Mutating a minibinder against a Demequina YCII-related protein

The target is the YCII-related domain-containing protein from Demequina.

Target sequence: MSLYAIHYTYDERADERAALRPEHLAHFRALADAGKVPAIGRYGDDLHPGALIIVDVDSLDEATAIVTEDPYVRAGLVPEHGIREWPAFGAWPGRDFPA

Starting binder sequence: SEEQYLLVKLATSNYSEEETKESAEEQKDLIKSKSVDELVDMVMDYVKSDPEYAKAYDEEEFKALKKYVNRKFKKIKELVN

The predicted pose of the binder on its target:
């Protein structure tokens, strides 16, 4: 198992993302419940909208499948993404997955 | 309410135009009897009151959702009229 950093780039379609957000969160909630998503969040600025998703999985292929199965990606709402192995460590206390 | 829930599903679906029209026919009388603003209010009230939906959105996301829902119901009114 290793950590992978997934970077999403978003475009101006915040309204379309909002419509699919419950499904998008359900996808990652299920993975987080399985211990596969130690951290996920949108970047906090409005100049470069995007998201950072940290996954703890067995392979790059598994990380890729998580991206391709994301409702945002299936709907074409993620113009660009990247996946990089990120062999890091640390704890993420007090930052629970949104309900 | 079940009416509000069904409107939420209609307004937030990733349906094709034809699928949207078919789904909207199930609520045609309600949709024709209400203004776009009233339909939007019904959806937004449900989303803000249902714990599962409300937790998915912050303030900026509610504003974005409202814009999407408004645009969707304008289209739906055209399809059923």
């Amino acid at each position: 198992m290793s950590l992978y950093a997934i970077h999403y780039t978003y475009d101006e379609r915040a309204d379309e993302r909002a419509a699919l957000r419950p499904e998008h969160l359900a996808h990652f909630r299920a993975l987080a419940d399985a211990g596969k998503v130690p951290a996920i969040g949108r970047y906090g600025d409005d100049l470069h909208p995007g998201a950072l998703i940290i996954v703890d999985v067995d392979s790059l292929d598994e990380a890729t499948a998580i991206v391709t199965e994301d409702p945002y990606v299936r709907a074409g709402l993620v113009p660009e993404h990247g996946i990089r192995e990120w062999p890091a460590f640390g704890a993420w206390p007090g930052r629970d997955f949104p309900a | 309410s079940e009416e509000q829930y069904l409107l939420v599903k209609l307004a937030t679906s990733n349906y094709s135009e034809e699928e949207t029209k078919e789904s909207a026919e199930e609520q045609k009388d309600l949709i024709k009897s209400k203004s776009v603003d009233e339909l939007v209010d019904m959806v937004m009230d449900y989303v803000k009151s249902d714990p599962e939906y409300a937790k998915a959105y912050d303030e900026e996301e509610f504003k974005a959702l409202k814009k999407y829902v408004n645009r969707k119901f304008k289209k739906i009114k055209e399809l059923v009229n």

All structures here are predictions, and every change in binding is computed from them rather than measured.

Problem 1. What happens when the binder's fifth helix takes E61Q and L65M?

Solution. The predicted effect is strongly negative. In the starting design, E61 forms salt bridges with target R21 and R42, while L65 rests on target A18. The candidate has no reliable bound position, plausibly because neutral glutamine cannot balance the arginines' charge.

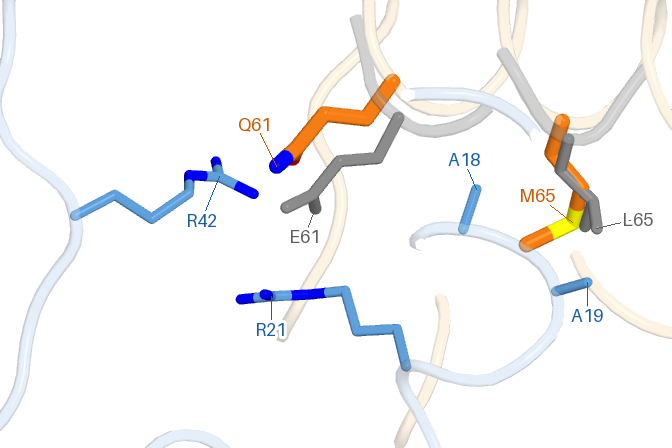
E61Q and L65M overlaid on the earlier pose, with old side chains gray, new ones orange, and target A18, R21 and R42 blue. The close-ups each come from a single predicted structure, whose polar contacts are dashed; the text follows the consensus of the predictions, so the two can differ.

Problem 2. How does the loop mutation N14Q fare with E61R?

Solution. This pair has a strongly negative predicted effect, leaving the binder's placement uncertain. Binder N14 only grazes target A75, so the likelier cause is a positive charge at 61 facing two target arginines.

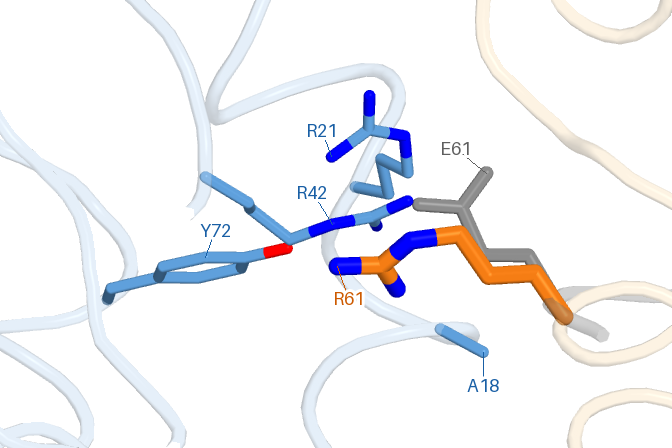
E61R overlaid on the earlier pose, near target R21 and R42.

Problem 3. What do A56M in helix 4 and A64D in helix 5 do?

Solution. Their predicted effect is positive, making this the best design so far. M56 keeps alanine's backbone hydrogen bond to target R21 and adds nonpolar packing against target P22 and L25. D64 touches target A14 and D15 as alanine did, and binder L65 now also reaches target A19. The added packing may explain the gain, though neither mutation is tested alone.

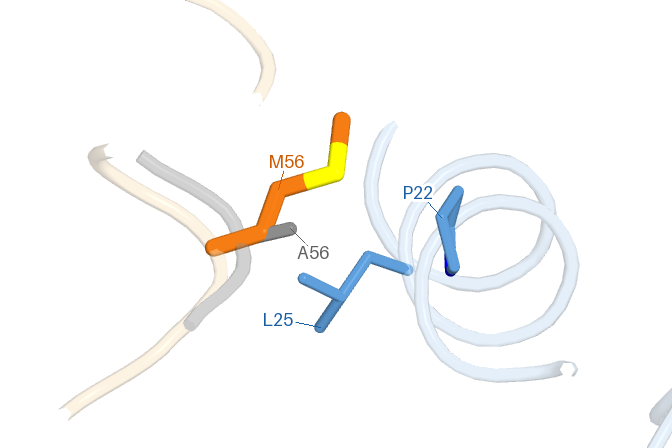
A56M with target P22 and L25.

Problem 4. What follows from adding E61K and Y68W, both in helix 5?

Solution. A large negative effect is predicted, with no dependable complex. Lysine reverses the charge facing target R21 and R42, and tryptophan may disturb the fit of binder Y68 against target D15, E16 and A19.

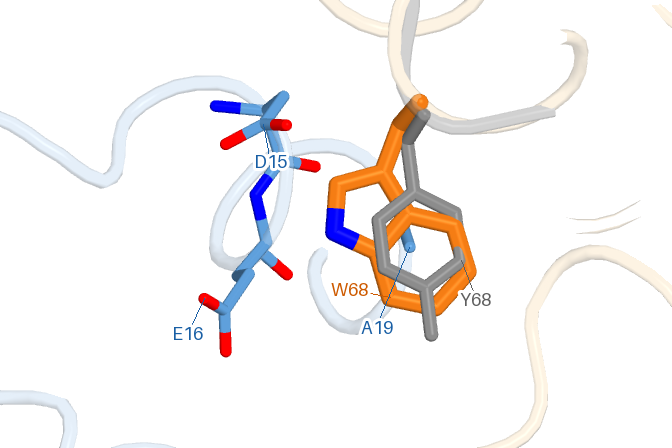
Y68W overlaid on the earlier pose, beside target D15, E16 and A19.

Problem 5. What about T12Y in helix 1 with Y57E in the loop after helix 4?

Solution. The predicted effect is strongly negative, and the binder cannot be placed confidently. Binder T12 merely brushes target A19, but Y57 lies against target A18, R21 and P22 and hydrogen-bonds to the A18 backbone. Glutamate probably cannot replace that ring's broad surface.

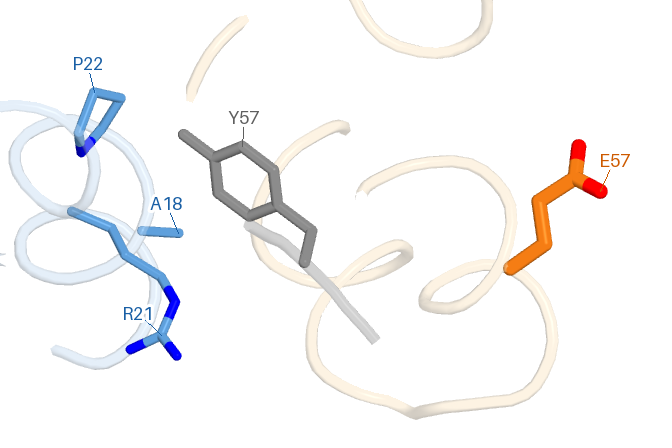
Y57E overlaid on the earlier pose, beside target A18, R21 and P22.

Problem 6. How does E61Q fare alongside L65Q?

Solution. The prediction is sharply negative, with no trustworthy binding arrangement. The mutations remove both the charge that pairs with the target arginines and the leucine covering target A18 and A19. Either loss could be responsible.

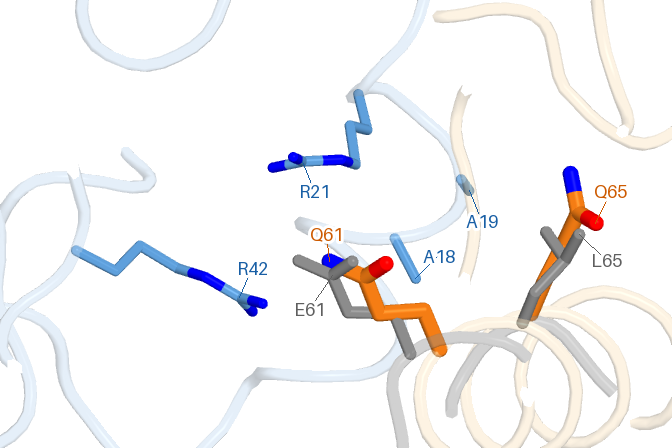
E61Q and L65Q with target A18, A19, R21 and R42.

Problem 7. What if neighbouring binder residues take D64Y and L65R?

Solution. The predicted effect is large and negative, and the bound position is unresolved. Tyrosine adds bulk where D64 meets target A14 and D15. Arginine brings charge to the target's A18 and A19, whose methyl groups probably suit leucine better.

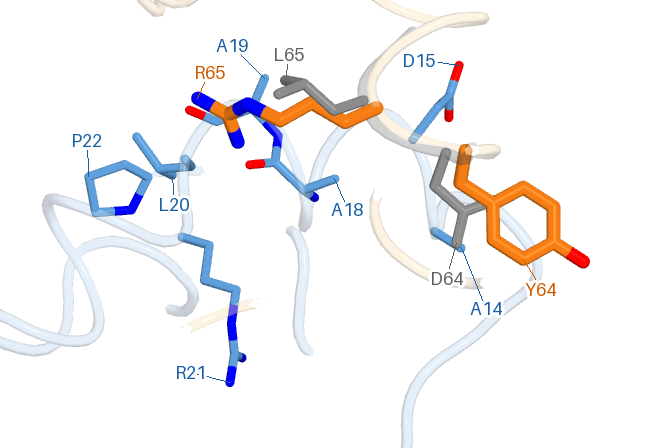
D64Y and L65R overlaid on the earlier pose, near target A14, D15, A18 and A19.

Problem 8. What comes of Y53V in helix 4 with L65W?

Solution. Together they have a strongly negative predicted effect, yielding no reliable complex. Valine removes the ring resting on target P22, while tryptophan, though hydrophobic, may be too large for leucine's place against target A18 and A19.

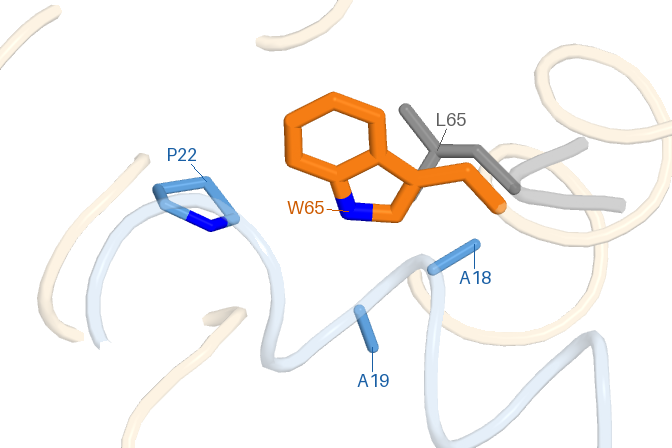
L65W with target A18, A19 and P22.

Problem 9. How does the binder respond to E2N and L10T in helix 1?

Solution. The predicted effect is positive, and both mutations are carried forward. Neither position touches the target consistently, before or after, and binder Y53 loses its packing against target P22. The contacts do not explain this gain.

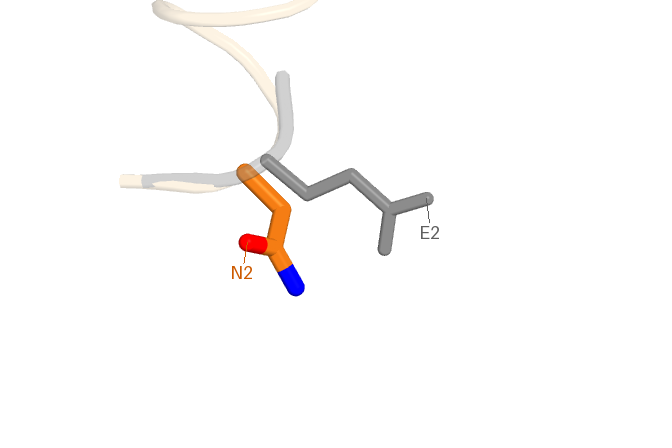
E2N, with no target residue close enough to draw.

Problem 10. What do Y53F and Y57L do together?

Solution. They produce a strongly negative prediction and an uncertain placement. Binder Y53 now only skims target P22, so the likelier cause is losing Y57, whose ring and hydroxyl leucine lacks.

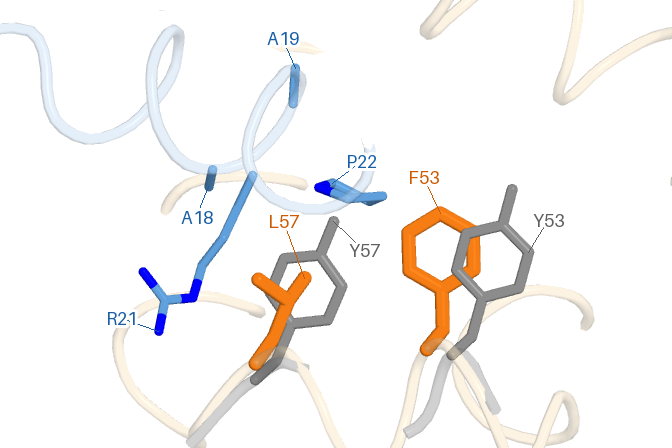
Y53F and Y57L with target A18, R21 and P22.

Problem 11. How does a candidate with Y57S and D64R compare?

Solution. Its predicted effect is strongly negative, and no convincing complex emerges. Serine is probably too short to span target A18, R21 and P22 as tyrosine does. Placing a long arginine beside target A14 and D15 may also contribute.

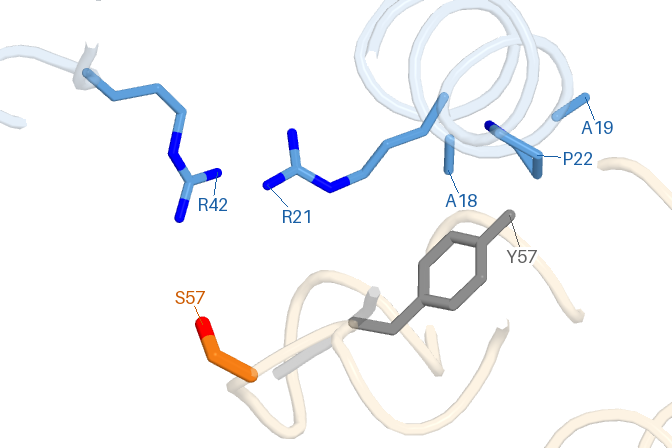
Y57S overlaid on the earlier pose, near target A18, R21 and P22.

Problem 12. What if those positions take Y57W and D64A?

Solution. A large negative effect is predicted. Yet W57 keeps tyrosine's packing partners and its hydrogen bond to the target A18 backbone, and A64 still meets target A14 and D15. The contacts leave the loss unexplained.

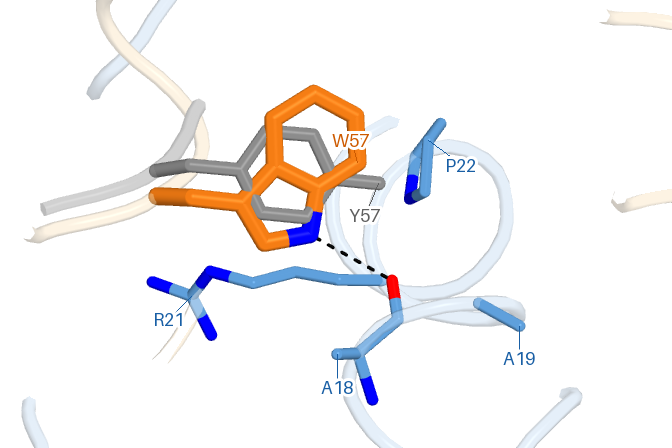
Y57W with target A18, R21 and P22.

Problem 13. What results from N14P with E61D?

Solution. The pair has a positive predicted effect and joins the best design so far. Binder P14 settles against target L20, which asparagine only grazed. The shorter D61 gives up glutamate's packing but keeps both salt bridges to target R21 and R42. This suggests that charge matters more than length there, although the gain could come from either mutation.

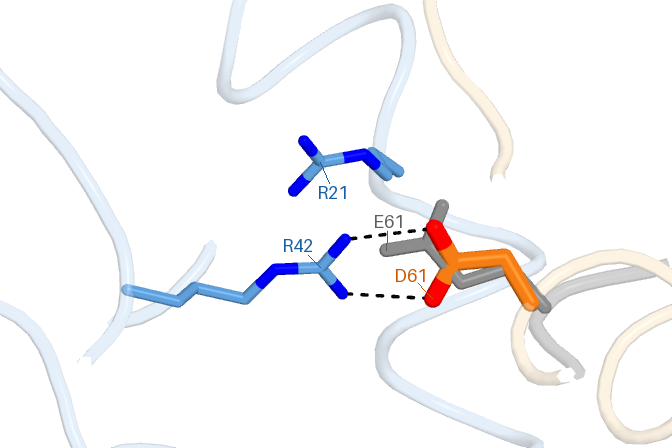
E61D with target R21 and R42.

Problem 14. How does E52V in helix 4 fare with Y57L?

Solution. The predicted effect is strongly negative. Binder position 52 makes no lasting target contact either way. L57 keeps only target P22, losing the hydrogen bond and the packing against target A18 and R21. That loss probably dominates, even though binder Y53 regains its hold on P22.

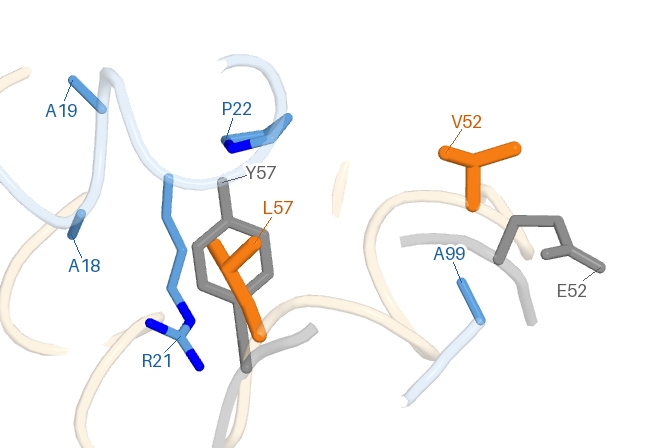
E52V and Y57L with target A18, R21 and P22.

Problem 15. What happens with L65A and Y68M?

Solution. The prediction is heavily negative, with the bound arrangement in doubt. Alanine offers target A18 and A19 less surface than leucine, and methionine replaces the flat ring lying on target D15, E16 and A19. Together they may leave helix 5 poorly supported.

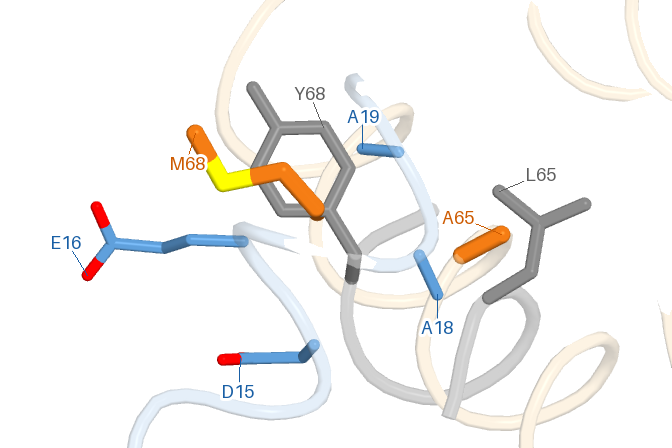
L65A and Y68M with target D15, E16, A18 and A19.

Problem 16. What about E52Y with R71Y in helix 5?

Solution. Here the predicted effect is negative. Tyrosine at 71 loses arginine's salt bridge to target D15, a plausible cause. Binder Y52 only brushes target R29, and renewed packing of binder Y53 against target P22 does not compensate.

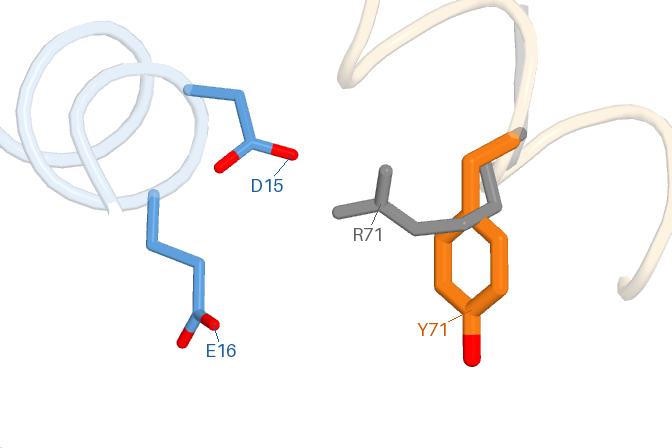
R71Y with target D15 and E16.

Problem 17. What do E52M and M56D do?

Solution. Their predicted effect is negative, so neither is kept. Binder M52 and Y53 gain packing against target P22, while D56 keeps target L25 and forms a salt bridge with target R29. However, D56 loses methionine's contact with P22 and the backbone hydrogen bond to target R21, which may outweigh those additions.

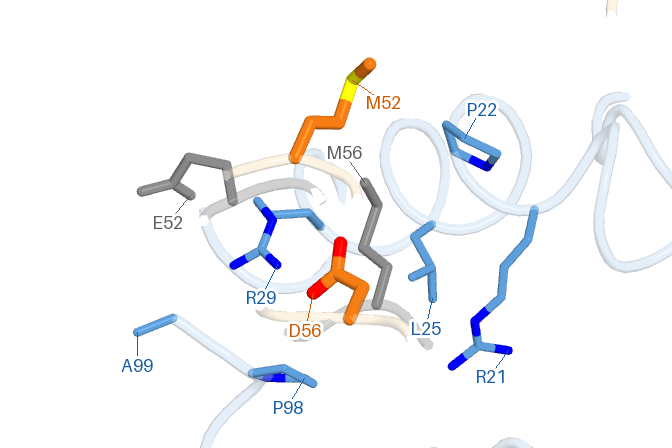
E52M and M56D with target R21, P22, L25 and R29.

The best design overall is candidate 13, carrying E2N, L10T, N14P, A56M, E61D and A64D. Relative to the start, their combined predicted effect is strongly positive.

Final binder sequence: SNEQYLLVKTATSPYSEEETKESAEEQKDLIKSKSVDELVDMVMDYVKSDPEYAKMYDEEDFKDLKKYVNRKFKKIKELVN

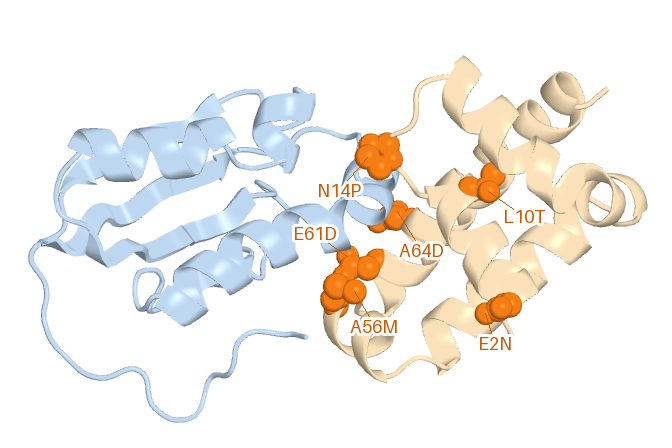
The final complex, with the target pale blue, the binder pale orange and side chains that differ from the start as orange spheres.

For this target, the predictions favor nonpolar packing flanked by complementary charges. Binder position 61 needs an acid facing target R21 and R42, supported by binder D58 pairing with R42 and binder R71 with target D15. Tyrosine is preferred at binder position 57, covering target A18, R21 and P22 and hydrogen-bonding to the backbone. The favored packing also places binder M56 on target P22 and L25, binder P14 on target L20, and binder D64, L65 and Y68 along the target's A14 to A19 stretch.

The predictions disfavor neutral or positive residues at binder position 61, and every replacement tried for binder Y57, L65, Y68 or R71. Because all mutations come in pairs, these preferences are inferences, firmest at 57, 61 and 65, where several candidates agree.